Designing a minibinder for a bacterial ATP-binding protein

The target is a bacterial ATP-binding protein, possibly just one domain of it: FNLSRYLRYNIELKDDEQIDIKRELYQIKDYIAIEQARFGDKLTVIYDIDDDVSCVIPSLLIKPLVENAIVHGIQPCKGKGVVTIGINECGNRVRISVRDTGNGIDPAVVARVEADEMPGNKIGLLNVHHRVKLLYGEGLHIRNLTPGTEIAFYVPNNSTPQALTESLLS

The starting binder is: SEEARRWARFVRLLYQMIELVDRGLRPEDRARFKELSDEAAAVMDELKRLGNLRAVFVYNNNMYAIHRYFNQ

Modelled complex:
């Protein structure tokens, strides 16, 4: 890992639109309203969002995880499904999670993510995993539940950088 | 423009911080690093007020990466 190259890369990165996490969540709620109209009582969405979280992330990190949960978790199931979107403080980081009560994630997809396979042309879990790993040092954390799937990643807490500087200097 | 001038100053401060990181963030450099970091945070706040969220992203990610590197 070359720290200096990484720091310079972040300064020069131009391609991603950066957005406050609550702004992306608001846009995700619009998407969910469309899917709830389609699925009716079959789709329940729970928001587990800590009140005071503020951080700036690239757009399109959370929405693909929500789309994955609905398309692969809820749509194939006969009964009701629940999608839980979590944004929770975890020390000096914020944990972003999407959990569903569906059939679980395809083991082939998990294997590709764990192998750090490069994504293709389309936005998908491999693309999000690669972007998150490049930007934050860790990719997606994927757990098969019984039933369902949880996918999570971590981003810096907006209020933490000054505390980190003081820690370095003590 | 005002935003462009502040962005240029922000970038110069970040590169000065990187020079100290390249030296291994030695004890004798840490007071200067704190000065640069505090000034960069102030310029980042001004850029945020002007609507530049890129400055917020860059500052936070770089500070986290530096912290993780030197505290692990």
């Amino acid at each position: 890992f070359n720290l200096s190259r990484y720091l310079r890369y972040n300064i020069e990165l131009k391609d991603d639109e950066q957005i406050d996490i609550k702004r992306e969540l608001y846009q995700i709620k619009d998407y969910i309203a469309i899917e709830q109209a389609r699925f009716g009582d079959k789709l329940t969405v729970i928001y587990d969002i800590d009140d005071d979280v503020s951080c700036v992330i690239p757009s399109l990190l959370i929405k693909p995880l929500v789309e994955n949960a609905i398309v692969h978790g809820i749509q194939p199931c006969k009964g009701k499904g629940v999608v839980t979107i979590g944004i929770n403080e975890c020390g000096n980081r914020v944990r972003i999670s999407v959990r569903d009560t569906g059939n679980g994630i395809d083991p082939a997809v998990v294997a590709r993510v764990e192998a750090d396979e490069m994504p293709g042309n389309k936005i998908g879990l491999l693309n999000v995993h690669h972007r998150v790993k490049l930007l934050y040092g860790e990719g997606l954390h994927i757990r098969n539940l019984t039933p369902g799937t949880e996918i999570a990643f971590y981003v810096p807490n907006n209020s933490t950088p000054q505390a980190l500087t003081e820690s370095l200097l003590s | 423009s005002e935003e462009a001038r502040r962005w240029a100053r922000f970038v110069r401060l970040l590169y000065q911080m990187i020079e100290l990181v390249d030296r291994g963030l030695r004890p004798e450099d840490r007071a200067r690093f704190k000065e640069l970091s505090d000034e960069a945070a102030a310029v980042m706040d001004e850029l945020k007020r002007l609507g530049n969220l890129r400055a917020v992203f860059v500052y936070n990610n770089n500070m986290y990466a530096i912290h993780r590197y030197f505290n692990q």

All structures and effects on binding described here are computed, and none has been tested experimentally.

What does phenylalanine in place of Asn62 do in the binder's third helix?

Result: The predicted effect is negative. Asn62 hydrogen-bonds to the target's Asn10 and Leu7 backbone, which a phenyl ring cannot do. That may be the cost, though the mutant cannot be placed reliably on the target.

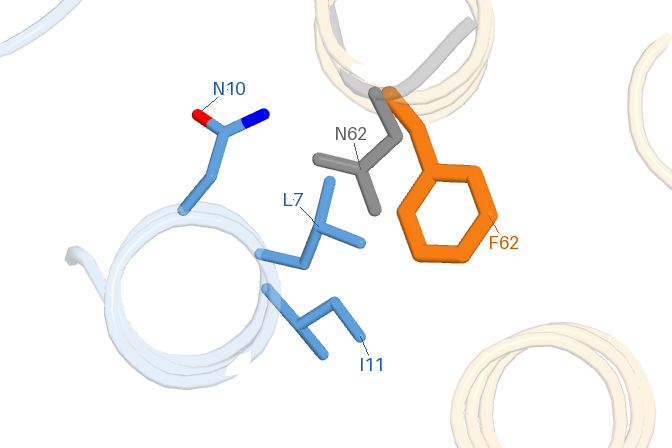
Phenylalanine in place of Asn62 near the target's Leu7, Asn10 and Ile11, with the old side chain gray, the new one orange and target residues blue. Throughout, dashed lines are the polar contacts of just the one model drawn; the discussion ignores those that don't recur across predictions.

What about phenylalanine in place of Leu14, tyrosine for Phe57, serine for Asn61 and valine for Ile66?

Result: Predicted binding is weaker. The original residues touch the target at Ile11, the Pro58 patch, Tyr136 and Leu7, respectively. The swaps alter size or polarity at these largely hydrophobic spots, but the pose is uncertain and no single swap can be blamed.

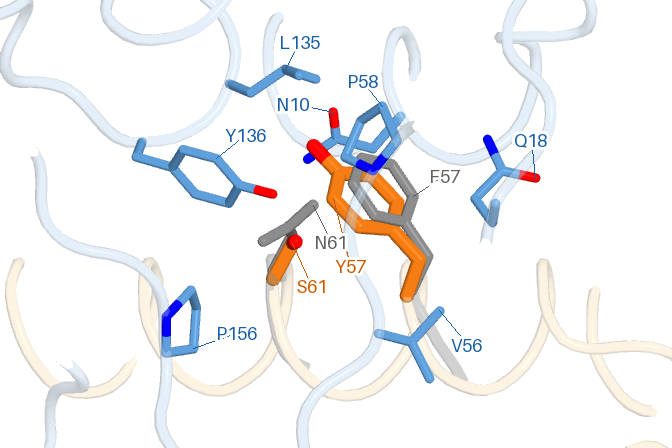
Tyr57 and Ser61, overlaid on the earlier pose, near the target's Pro58, Leu135 and Tyr136.

How does the binder fare with tyrosine in place of Ser37, leucine for Arg54, asparagine for Tyr59 and tyrosine for Asn62?

Result: It is a much poorer predicted binder, with no dependable pose. Ser37, Arg54 and Asn62 all hydrogen-bond to the target, Arg54 through the backbone of Ile11 and Leu13, while Tyr59 rests against the target's Pro161. Disturbing these anchors together probably explains the large drop.

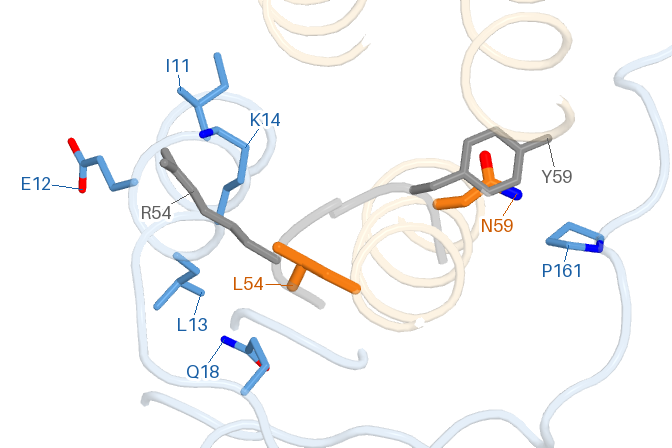
Leu54 and Asn59 with the target's Ile11, Leu13 and Pro161.

What follows from glutamine in place of Asp22 and leucine for Tyr69?

Result: Predicted binding weakens. Asp22, in the first helix, forms a salt bridge with the target's Arg8 and a hydrogen bond with its Ser4; Tyr69 touches the target's Leu3. Neutral glutamine cannot keep the salt bridge, a plausible cause, although the new contacts are unresolved.

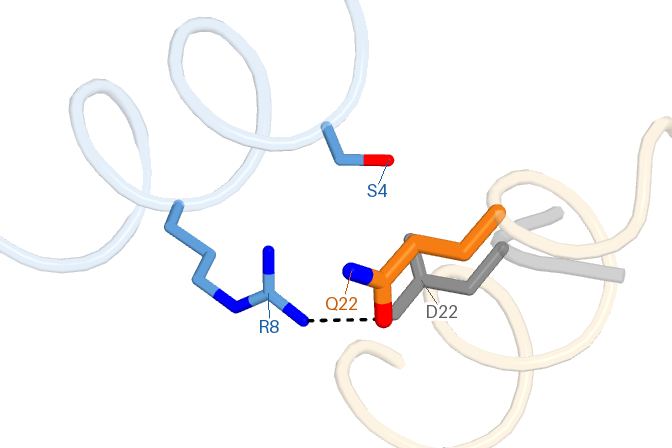
Glutamine in place of Asp22 beside the target's Ser4 and Arg8.

What happens with serine in place of Val58, isoleucine for Met63, and valine for both Tyr64 and Arg68?

Result: The predicted effect is strongly negative, and the pose is unclear. Val58 meets the target's Asn10 and Ile11, Met63 its Pro161, Tyr64 its Arg93 and Pro156, and Arg68 its Gly137. Smaller or shorter side chains may leave much of this surface uncovered.

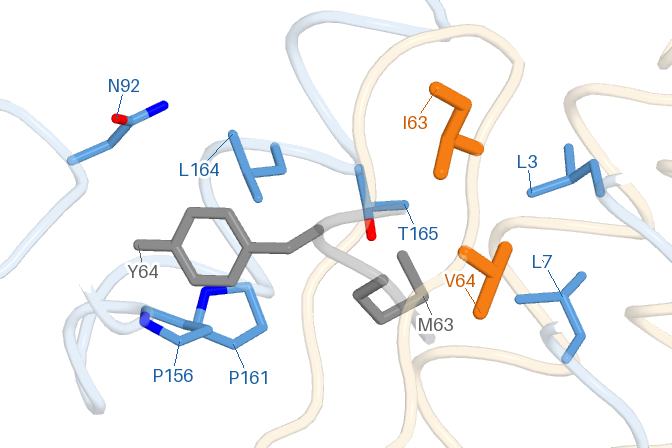
Val64 and Ile63, overlaid on the earlier pose, near the target's Pro156, Pro161 and Leu164.

How do alanine in place of Leu25 and leucine for Ala65 affect the design?

Result: This mutant is a poorer predicted binder. Leu25, in a loop, touches the target's Leu168, and Ala65 sits against its Tyr6. Alanine might fall short of the former and leucine might crowd the latter, but the model settles on no clear arrangement.

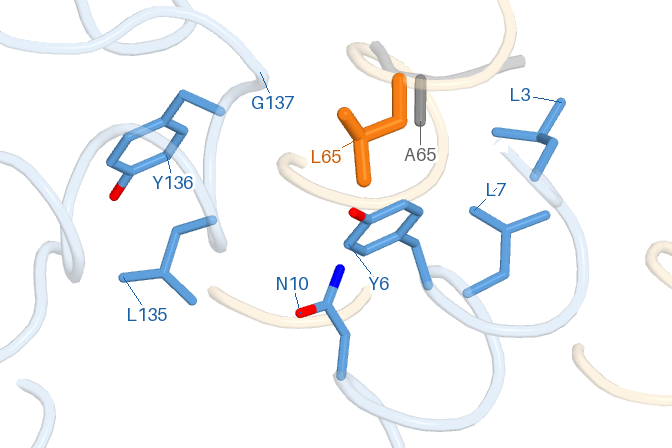
Leucine in place of Ala65 near the target's Leu3, Tyr6 and Leu7.

What does asparagine in place of Phe57 do alone?

Result: Predicted binding is weaker. The ring of Phe57 lies against the target's Gln18, Pro58 and Leu135. The mutant's placement is unreliable, but a small polar amide is probably a poor cover for this mostly nonpolar patch.

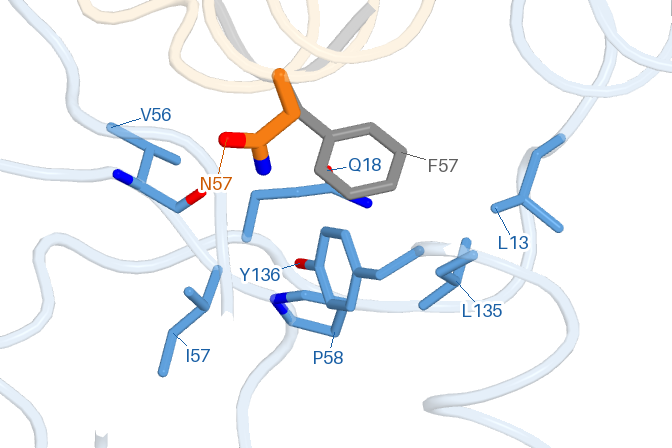
Asn57, overlaid on the earlier pose, near the target's Gln18, Pro58 and Leu135.

What about methionine in place of Leu14, tyrosine for Arg30, leucine for Val58 and phenylalanine for Tyr69?

Result: The predicted effect is negative. Arg30, in the second helix, hydrogen-bonds to the backbone of the target's Leu168, and tyrosine may not reproduce that bond. The other swaps reshape contacts with the target's Ile11 and Leu3. Without a trustworthy pose, the cause stays open.

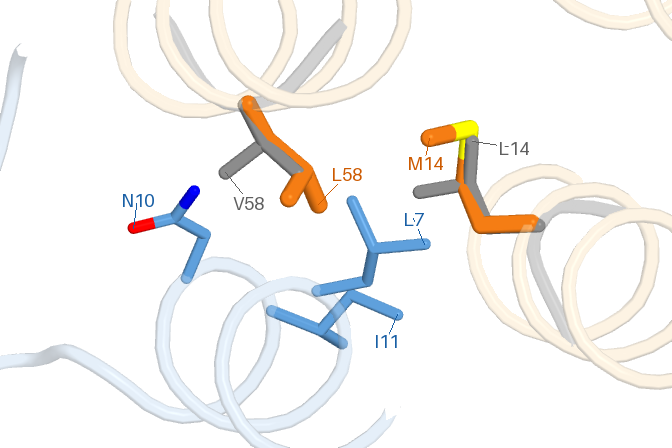
Leu58 and Met14, overlaid on the earlier pose, near the target's Leu7, Asn10 and Ile11.

What comes of glycine in place of Ala65?

Result: Predicted binding is stronger, making this the best design so far. Alanine touched the target's Tyr6, whereas glycine only grazes Tyr6 and Leu3. Elsewhere, the binder's Phe33 and Met63 now reach the target's Leu164, and Arg30 lies against its Leu168. Glycine usually destabilizes helices, but removing the methyl group may let the binder settle more snugly.

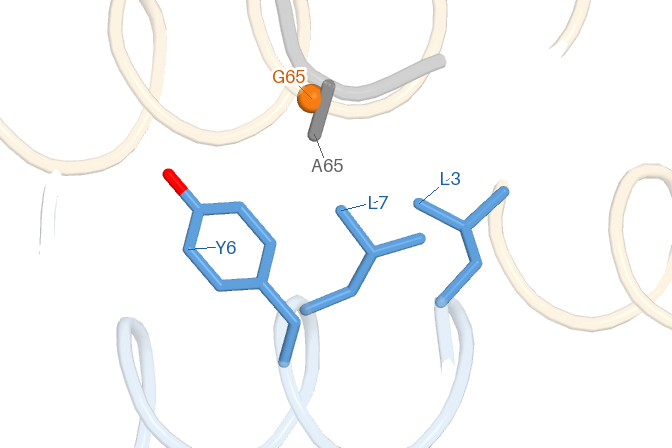
Glycine in place of Ala65 near the target's Leu3, Tyr6 and Leu7.

With Gly65 kept, what do methionine in place of Leu14 and tryptophan for Met63 do?

Result: The predicted effect is positive, and both swaps carry forward. Met14 touches the target's Ile11 just as leucine did. Met63 met the target's Pro161 and Leu164, while Trp63 spreads across Gln162, Thr165, Glu166 and Leu169. The broad ring is a plausible source of the gain, though it is not tested alone and the binder's Tyr15 and Leu25 lose some contact.

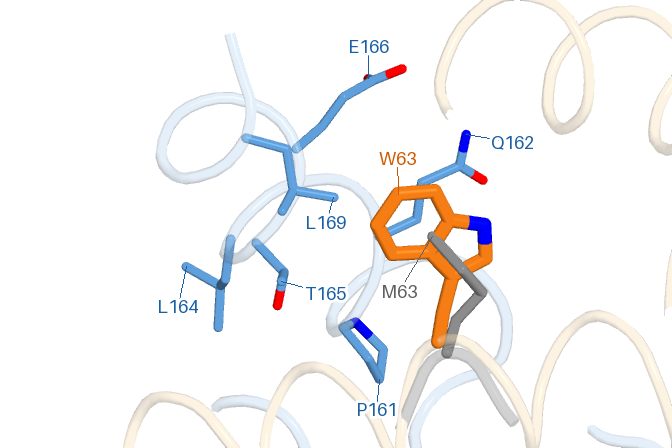
Tryptophan in place of Met63 near the target's Gln162, Thr165, Glu166 and Leu169.

How does that design respond to phenylalanine in place of Asn60 and leucine for Arg68?

Result: Predicted binding is far weaker. In the best design so far, Asn60 touches the target's Asn158 and Arg68 its Phe1. Both polar residues become hydrophobic, but with the mutant's pose undetermined, the contacts do not explain the drop.

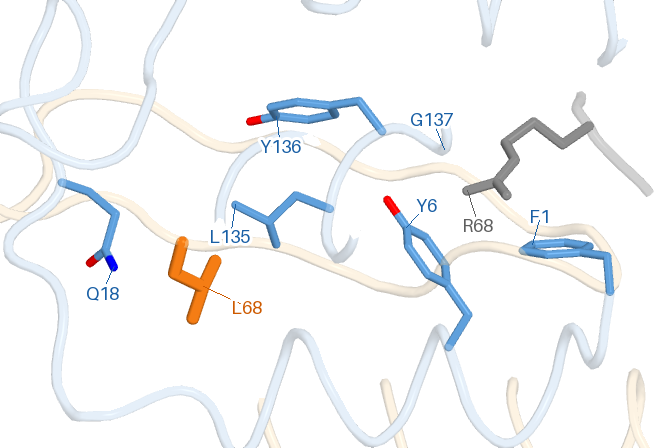
Leu68, overlaid on the earlier pose, near the target's Phe1, Tyr136 and Gly137.

What does histidine in place of Arg54 do alone?

Result: The mutant is a much poorer predicted binder. Arginine hydrogen-bonds to the target's backbone at Ile11 and Leu13. Histidine keeps the Leu13 bond and adds one to the target's Gln18, but loses Ile11; the binder's Arg30 and Leu53 also lose contacts. Arginine's long reach and ability to bridge backbone carbonyls appear hard to replace.

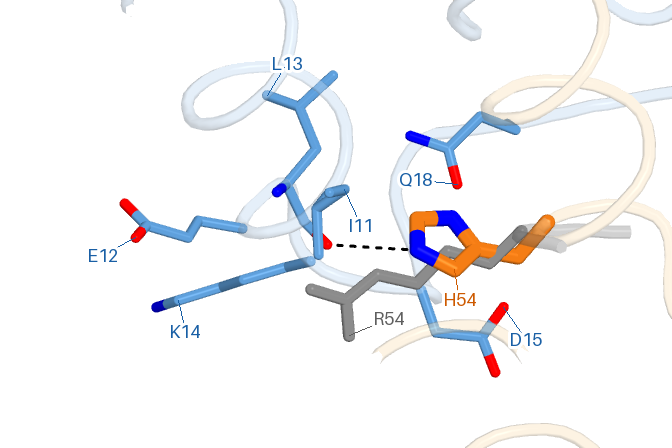
Histidine in place of Arg54 near the target's Ile11, Leu13 and Gln18.

What happens with valine in place of Ile18, tyrosine for Ala41, phenylalanine for Asn60 and valine for Asn61?

Result: Predicted binding strengthens, and this becomes the best design so far. Val18 preserves contact with the target's Leu7 and Arg8. Tyr41, unlike alanine, reaches the target's Pro161, as does Phe60, which also keeps Asn158. Val61 gives up asparagine's hydrogen bond to the target's Asn10 but touches Leu135 and Tyr136, and its backbone bonds to the target's Tyr6.

Added nonpolar contact may explain the gain, as may the binder's Asp38 no longer lying near the target's like-charged Glu166. No swap earns sole credit, and Phe60, which also appeared in the weaker mutant with Leu68, depends on its company.

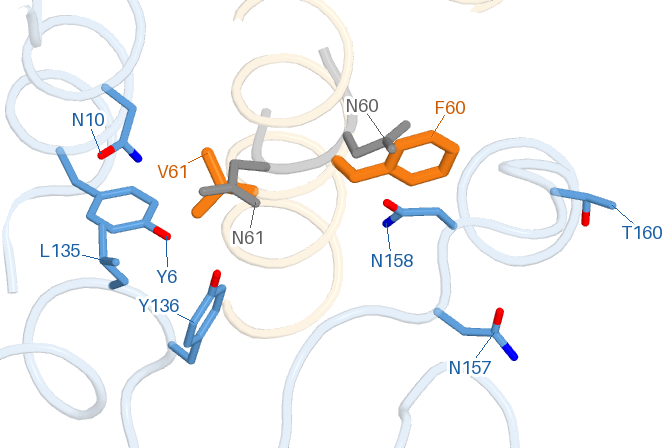
Val61 and Phe60 near the target's Tyr6, Asn10, Leu135, Tyr136 and Asn158.

From there, what about phenylalanine in place of Val18 and isoleucine for Arg54?

Result: The predicted effect is strongly negative. Phe18 keeps the target's Leu7 but trades Arg8 for Ile11. Ile54 merely brushes the target's Leu13 and Gln18, without arginine's backbone bonds, and the binder's Tyr15 loses its hydrogen bond to the target's Glu12. Given the histidine mutant, losing Arg54 is the likelier cause.

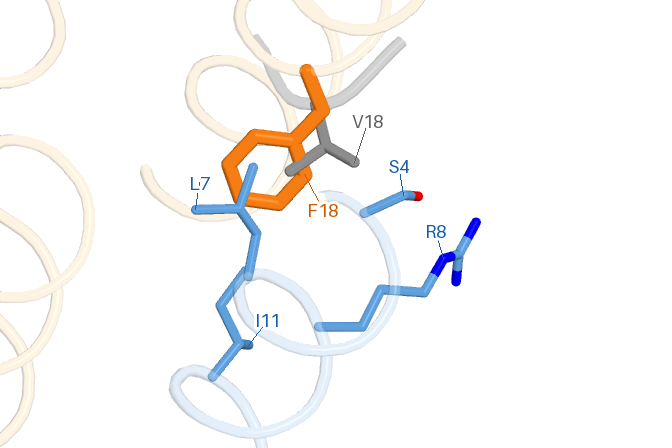
Phenylalanine in place of Val18 near the target's Leu7, Arg8 and Ile11.

What do leucine in place of Met14, asparagine for Phe60, methionine for Trp63 and serine for Tyr64 do?

Result: Predicted binding is weaker. Leu14 still meets the target's Ile11, and Asn60 hydrogen-bonds to its Asn158 but loses Pro161. Trp63 had come to cover the target's Pro156, Pro161 and Leu164, whereas methionine hardly reaches Leu164. Ser64 retains the target's Pro156 but loses Arg93 and Tyr136. Removing the rings probably costs more than the new bond repays.

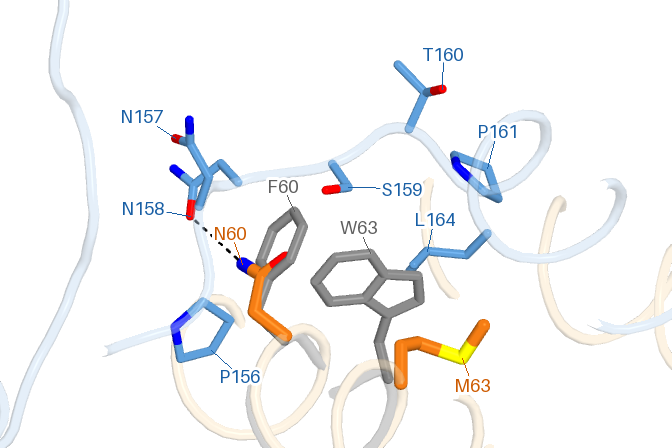
Met63 and Asn60 near the target's Pro156, Asn158, Pro161 and Leu164.

The best design overall carries Met14, Val18, Tyr41, Phe60, Val61, Trp63 and Gly65. It is a far better predicted binder than the starting design, with a confidently modeled interface: SEEARRWARFVRLMYQMVELVDRGLRPEDRARFKELSDEAYAVMDELKRLGNLRAVFVYFVNWYGIHRYFNQ

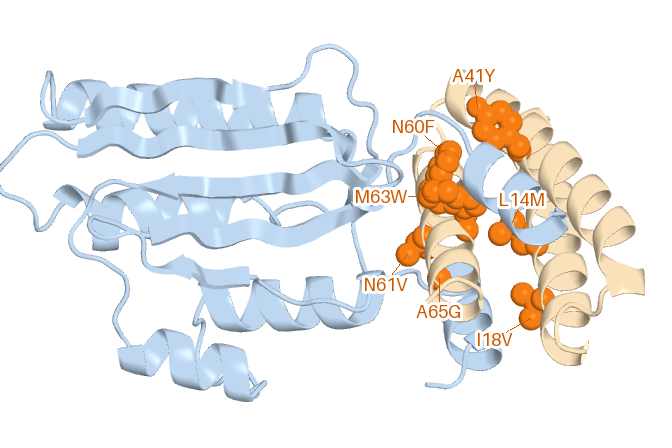
The final complex, with the target pale blue, the binder pale orange and side chains that differ from the start as orange spheres.

For this target, the predictions favor a largely hydrophobic interface held by specific polar anchors. Keep the binder's Arg54 for the target's Ile11 and Leu13 backbone, Asn62 for its Leu7 backbone and Asn10, and Phe57 for its Pro58 and Leu135. Glycine suits binder position 65, near the target's Tyr6.

On evidence from combined swaps, the predictions also favor Asp22 opposite the target's Arg8, Arg30 by its Leu168, aliphatic side chains at binder positions 14, 18, 58 and 61, and aromatic rings at 41, 59, 60, 63 and 64 around the target's Pro156 and Pro161. They argue against replacing Arg54, putting a ring at 62, making 57 small and polar, or stripping the third helix of its aromatic side chains.